The target is the photosystem II reaction center protein Psb28.

Target sequence: MKAVIQFIKGIEETTIPIINITRSTDGSTGTATFTFEDASIFYTIVSPESEITGMFLIDKEGTLSTRDINAKFIQGKPKTLQAIYIMKNAEAWDRFMRFMERYSDENDLTFIRA

Starting binder sequence: NALSSALAAIKKFKLSDLATDDKSIFKAILKLWDALGLFDENGKPKVTESEFEEIAKAGLEKLAGHKKARAALRFRFSIFYIFLRNNQ

Predicted complex (target, then binder):
């Protein structure tokens, strides 16, 4: 099962985000900020029940999710989706990094490690 | 006011402008979206959450018989709702 990002269940986000990842000094927590410029979901006709309630990171191990979503409009048009994913412990960090490895192998990724 | 103007734009939207292909439907919905006038000249929302809910209800009712067009508009509304909460 390939690693994908979705904002609407069943619809793959094909825009490659800029990902900024930081980790606490002691390694106990981490934060990943995903920034999607001109997200592909903005241009997709979706099912009638569809709405954006979060970002879903899906791979063979399951689904990681966040509800911390922000949107930006420029000149009345949606331009940016930003999502913040929090890793509360080292196990969460390791799980997230496995998703990132799979997603990176399957896509071109831009992210900044601290 | 911004609510009256948006409702008027919905009323004026011609269902005959909806074609059958996805690209044409999407373009028509973007024109309706632009006509709603939901942003001031500084890019801030012109409407409150309750006003937006009324606009959204009216827009989706207008498109009740047009499944793909309704979905496209509902999606735009969901993005705007996220933006609106961040700017209230």
């Amino acid at each position: 099962m390939k690693a994908v990002i979705q904002f609407i269940k069943g619809i793959e986000e094909t825009t490659i985000p800029i990902i900024n990842i930081t980790r606490s000094t002691d390694g106990s927590t981490g934060t990943a900020t995903f920034t999607f410029e001109d997200a592909s979901i903005f241009y997709t006709i979706v099912s009638p029940e569809s709405e954006i309630t979060g970002m879903f990171l899906i791979d063979k191990e399951g689904t990681l999710s966040t509800r911390d979503i922000n949107a930006k409009f420029i000149q009345g048009k949606p331009k940016t989706l930003q999502a913040i994913y929090i890793m509360k412990n080292a196990e969460a960090w390791d799980r997230f990094m496995r998703f990132m490895e799979r997603y990176s192998d399957e896509n071109d990724l831009t992210f900044i490690r601290a | 006011n911004a609510l009256s103007s948006a409702l008027a734009a919905i009323k004026k939207f011609k269902l005959s402008d909806l074609a059958t292909d996805d690209k044409s439907i999407f373009k028509a919905i973007l024109k309706l979206w632009d006509a709603l006038g939901l942003f001031d000249e500084n890019g801030k929302p012109k409407v409150t959450e309750s006003e937006f809910e009324e606009i959204a209800k009216a827009g989706l009712e207008k498109l009740a018989g047009h499944k793909k067009a309704r979905a496209a508009l509902r999606f735009r509304f969901s993005i705007f709702y996220i933006f609106l909460r961040n700017n209230q």

All structures and binding outcomes here are computed predictions; none has been measured.

What happens when the binder changes from F to M at position 39?

Result: The mutant ranks lower than the starting design, which remains the current lead. From a loop, F39 rests against target F73 and G76. Its ring may fit there better than a flexible methionine, but the mutant cannot be placed reliably.

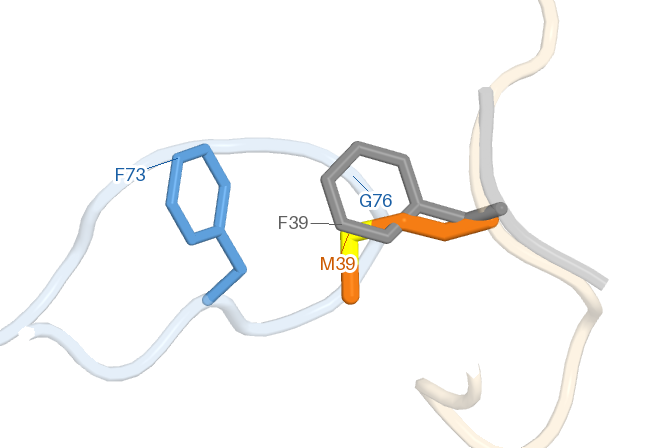
F to M at position 39 beside target F73 and G76, with the old side chain gray, the new one orange and target residues blue. Throughout, dashed lines are the polar contacts of just the one model drawn; the description keeps to bonds found in a majority of the models.

How does N to L at position 86, in helix 4, fare?

Result: It ranks worse. Binder N86 makes a hydrogen bond to target N70 that a leucine side chain cannot form. That may be the cost, though the new pose is uncertain.

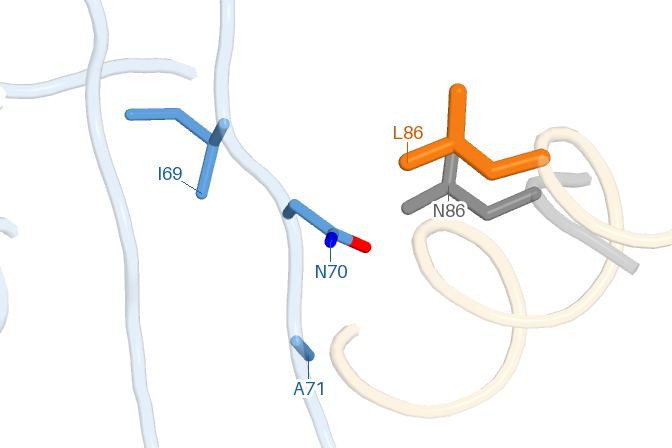
N to L at position 86, with target I69, N70 and A71.

What about F to R at position 80, on the same helix?

Result: This also ranks lower, with no dependable pose. Binder F80 lies against target F73, and a charged side chain is probably a poorer partner for that ring.

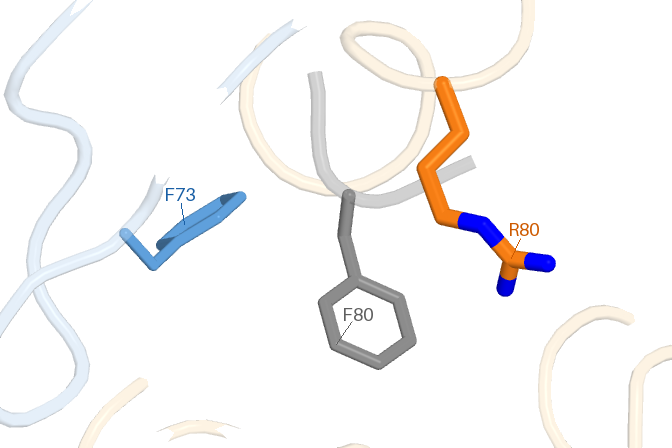
F to R at position 80, overlaid on the earlier design's pose beside target F73.

What does I to N at position 82 do?

Result: The mutant ranks below the current lead. From helix 4, I82 touches target I52, I69, N70 and A71. Polar asparagine plausibly suits this largely nonpolar patch less well, although its placement is unresolved.

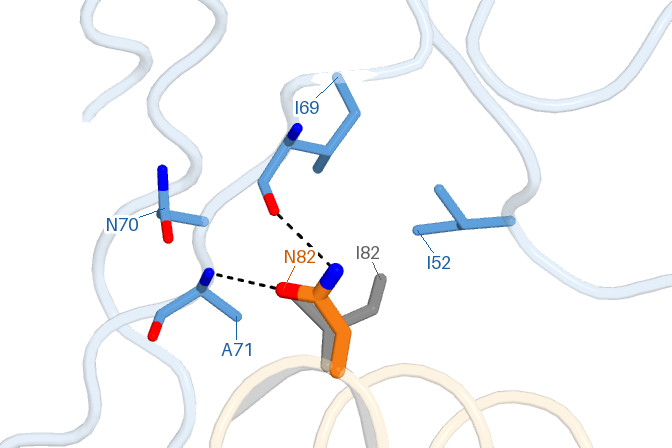
I to N at position 82, with target I52, I69, N70 and A71.

Where does S to Y at position 78 land?

Result: It ranks worse. The binder's small S78 sits against target E51, so tyrosine may crowd the site, but there is no trustworthy pose to confirm that.

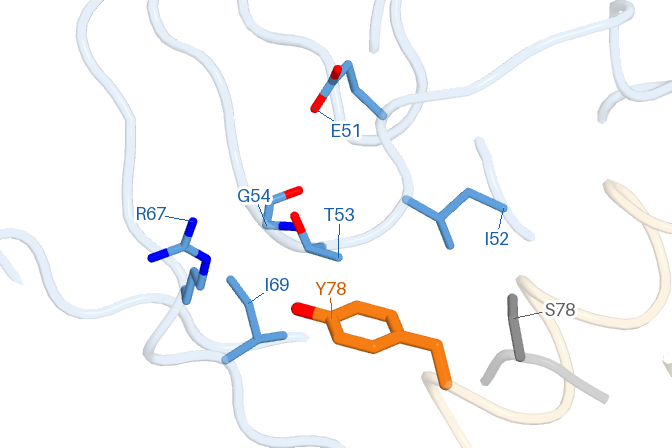
S to Y at position 78, with nearby target residues including E51, I52 and I69.

What if W to N at position 33 accompanies A to V at position 71?

Result: The pair ranks lower. In helix 2, W33 contacts target F73 and hydrogen-bonds to the backbone of target G76, while binder A71 meets target P48. Either the lost ring or the added bulk could be responsible, and the mutant's arrangement is unclear.

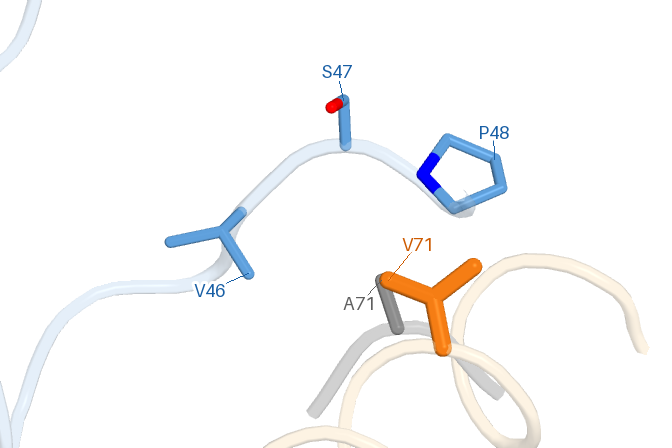
A to V at position 71, with target V46, S47 and P48.

How does I to F at position 82 compare?

Result: It ranks worse, so the starting design still leads. The pose is doubtful, but with asparagine also ranking lower, the patch around target I52 and I69 seems to select for shape as well as nonpolar character.

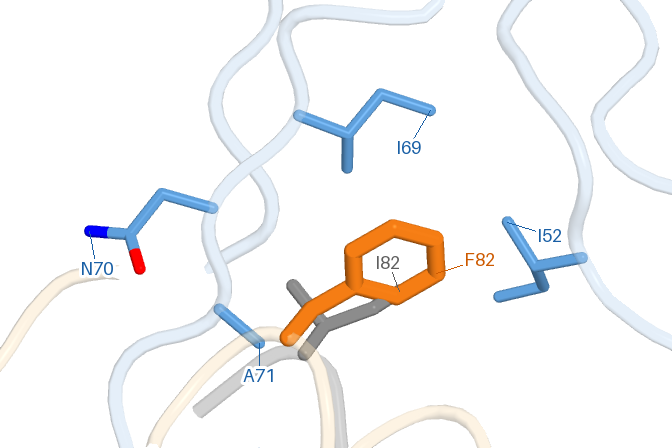
I to F at position 82, with target I52, I69, N70 and A71.

What follows from I to L at position 79, in helix 4?

Result: The mutant ranks higher and becomes the current lead. Isoleucine touches target F42 and F73; leucine keeps both and also reaches target I52, P78 and L81. The two side chains are equal in size, so branching farther from the backbone probably fits this hydrophobic pocket better. Nearby, binder R74 gains target E51, binder F75 trades target V46 for S50, and binder F80 loses target F73.

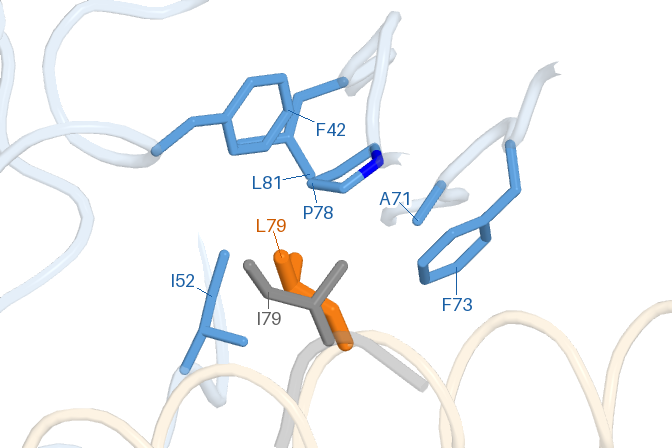
I to L at position 79, with target F42, I52, A71, F73, P78 and L81.

With L79 in place, what does F to N at position 26 do?

Result: It ranks lower. Both side chains reach from helix 2 to target I45, so the local contacts explain little. Binder L79 does lose target F73, which may reflect a shift across the interface.

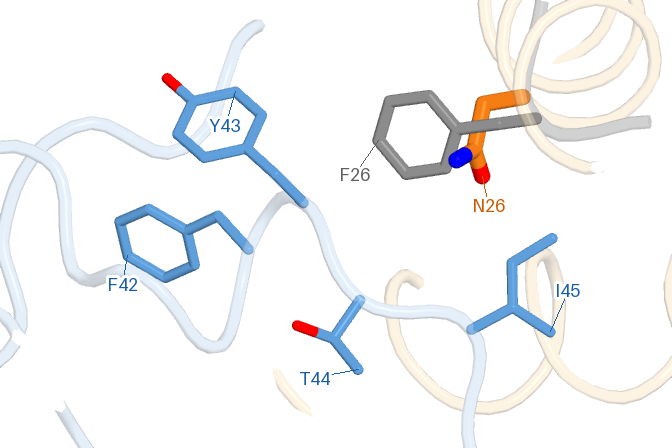
F to N at position 26, with target F42, Y43, T44 and I45.

And L to D at position 30, one turn along helix 2?

Result: This mutant ranks far higher and takes over as the current lead. Leucine has no consistent target contact, whereas aspartate lies against target K77. Their opposite charges probably help, although no salt bridge is modelled between them. Elsewhere, binder R70 forms a salt bridge with target E49, which binder R74 also touches, and binder F26 gains target T44. Binder F75 and N86 stop packing against target S50 and N70, respectively.

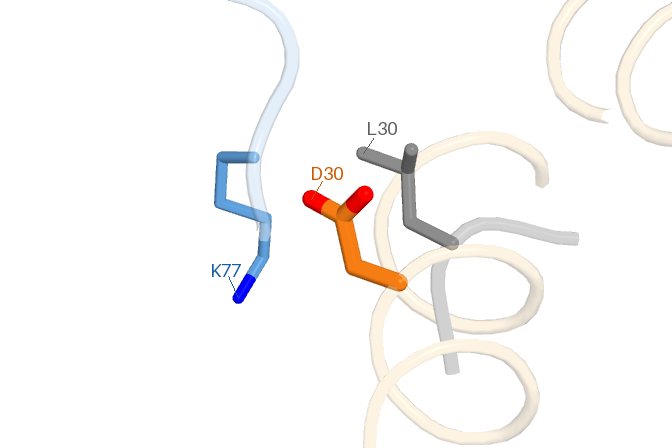
L to D at position 30, with target K77.

On the binder carrying D30 and L79, what comes of F to I at position 75?

Result: It ranks about level, and the current lead stays. From helix 4, phenylalanine contacts target I8, I41, F42 and I52, while isoleucine meets target V46 and I52. Binder S78 also picks up target I52, so the rearranged packing may make up for the missing ring.

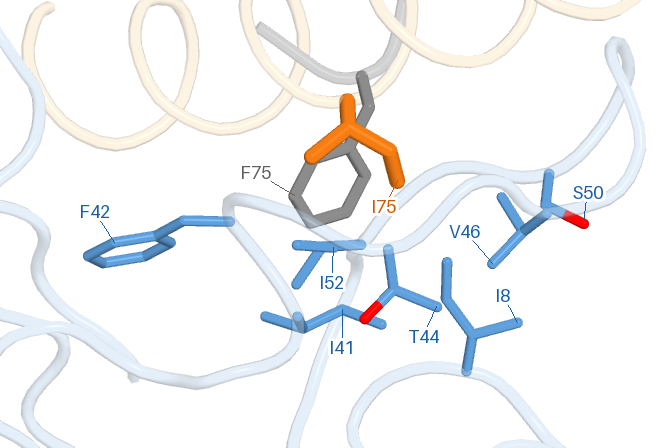
F to I at position 75, with target residues including I8, I41, F42, V46 and I52.

What if F to I at position 75 is joined by W to F at position 33?

Result: The ranking is again essentially unchanged, and neither substitution is kept. Binder F33 still meets target F73 but lacks the hydrogen bond to target G76, and binder D30 and D34 let go of target K77. Other contacts may compensate: binder F26 and I75 touch target F42, and binder R70 and R74 engage target P48.

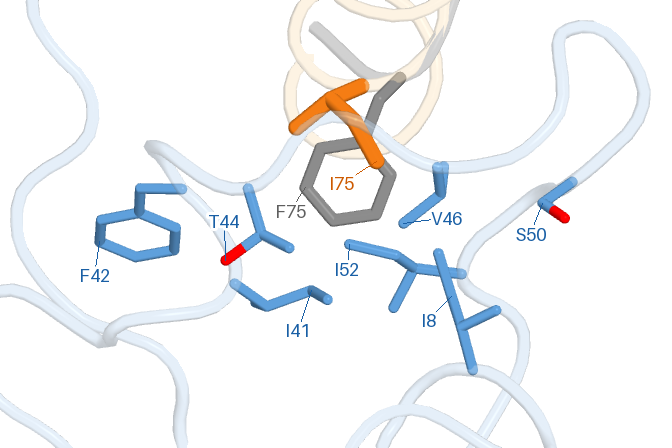
F to I at position 75 in the double mutant, with target residues including F42, V46 and I52.

How does F to Q at position 26 turn out?

Result: It ranks worse. Phenylalanine spans target Y43, T44 and I45, while glutamine keeps only I45. Binder D30 also loses target K77, and binder R70 and R74 lose target E49. With both amides ranking lower, a broad ring seems useful for seating helix 2.

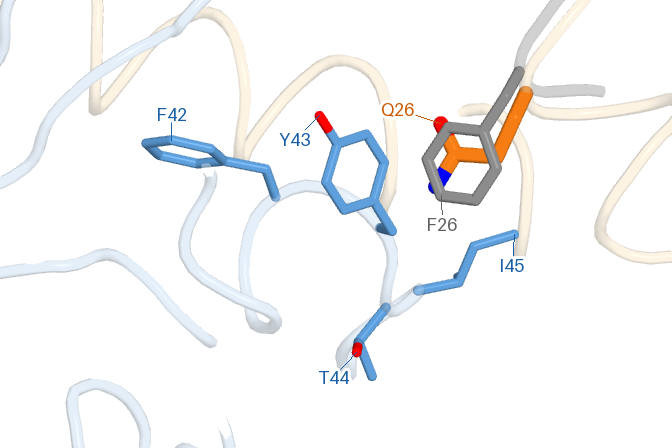
F to Q at position 26, with target F42, Y43, T44 and I45.

What is the effect of I to S at position 82?

Result: The mutant ranks far lower. Serine maintains none of isoleucine's contacts with target I52, I69, N70 and A71, and binder R70 and R74 part from target E49. Together with asparagine and phenylalanine, this suggests a site suited to a medium-sized aliphatic side chain.

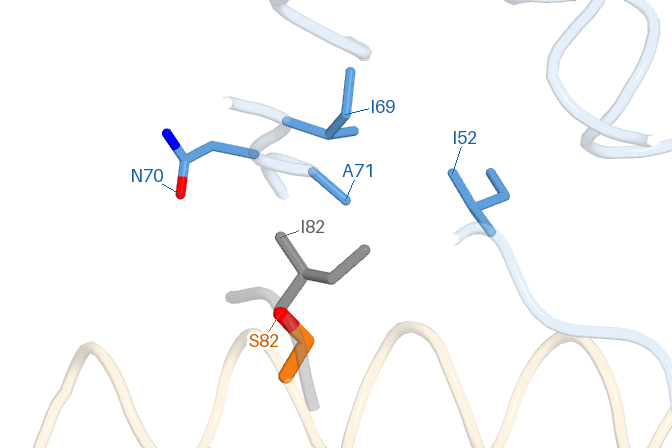
I to S at position 82, with target I52, I69, N70 and A71.

What do A to K at position 56 and F to Y at position 80 do together?

Result: They rank better, and both enter the current lead. In helix 3, A56 has no lasting target contact, but the longer, positive lysine forms a salt bridge with target E51. Binder Y80 meets target F73 just as phenylalanine does. The salt bridge is a plausible contributor, but neither substitution is tested alone.

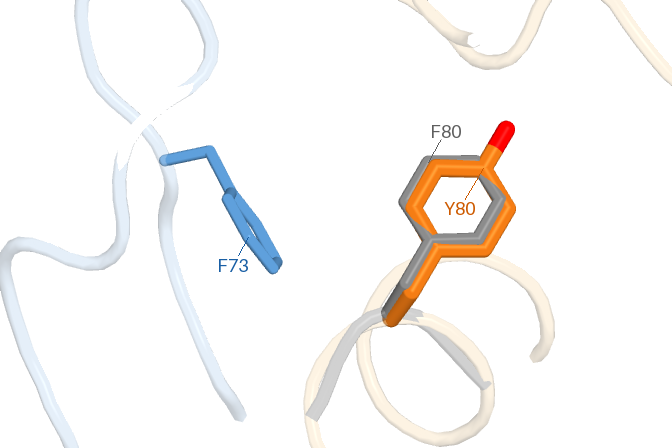
F to Y at position 80, with target F73.

How about K to V at position 68 with S to I at position 78, both in helix 4?

Result: This pair ranks far worse. Lysine lies against target I45, which valine only grazes. Serine touches target E51 and hydrogen-bonds to the backbone of target I52; isoleucine contacts I52 but has no hydroxyl for that bond. Binder R74 gains hydrogen bonds to the target backbone, yet binder D22 and I25 lose target I45, and binder F26 loses target Y43. Either substitution could be behind the drop.

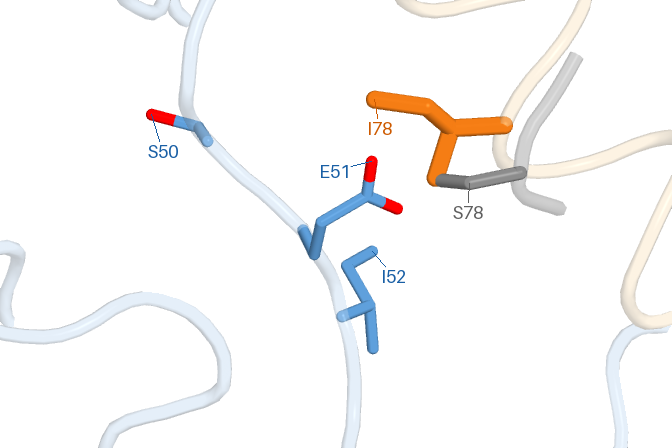
S to I at position 78, with target S50, E51 and I52.

What happens with K to L at position 67 plus R to H at position 74?

Result: The mutant ranks lower, leaving the current lead in place. Neither residue at position 67 holds a target contact. Binder R74 forms salt bridges with target E49 and E51, whereas the shorter, mostly neutral histidine touches E49 and hydrogen-bonds to the backbone of target S50. Binder K56 also loses its bridge to target E51. Reduced charge pairing is a likely cause, though the substitutions are not separated.

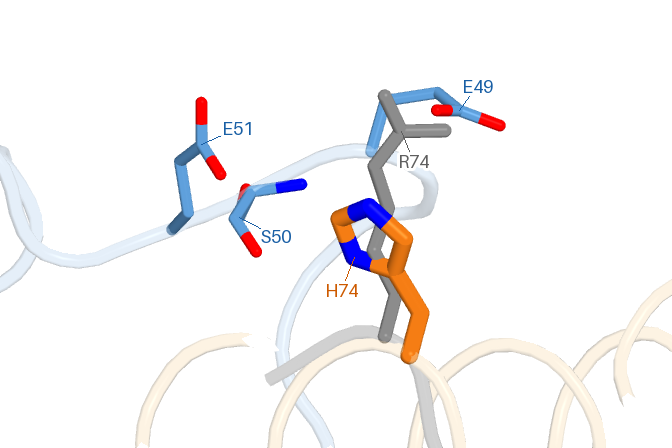
R to H at position 74, with target E49, S50 and E51.

The best design overall ranks far higher than the start. It carries L to D at position 30, A to K at position 56, I to L at position 79 and F to Y at position 80.

Final binder sequence: NALSSALAAIKKFKLSDLATDDKSIFKAIDKLWDALGLFDENGKPKVTESEFEEIKKAGLEKLAGHKKARAALRFRFSLYYIFLRNNQ

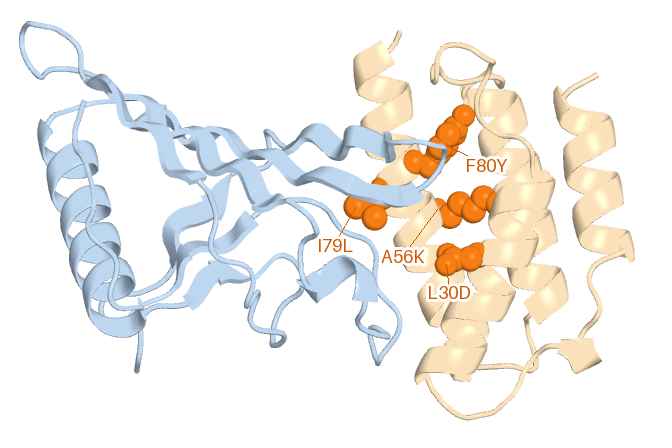
The final complex, with the target pale blue, the binder pale orange and side chains that differ from the start as orange spheres.

What, then, does Psb28 want from a binder? The predictions favor a hydrophobic core on helix 4: leucine at 79 in the pocket around target F42 and F73, isoleucine at 82, an aromatic ring at 80, and either phenylalanine or isoleucine at 75. Rings at binder positions 33 and 39 also cover target F73, while phenylalanine at 26 spans target Y43 to I45.

Around that core, they favor complementary charges, with binder D30 and D34 facing target K77, and binder K56, R70 and R74 facing target E49 and E51. Serine at 78 and asparagine at 86 supply hydrogen bonds. They disfavor amides at 26, methionine at 39, bulk at 78, arginine at 80, polar residues or phenylalanine at 82, and leucine at 86.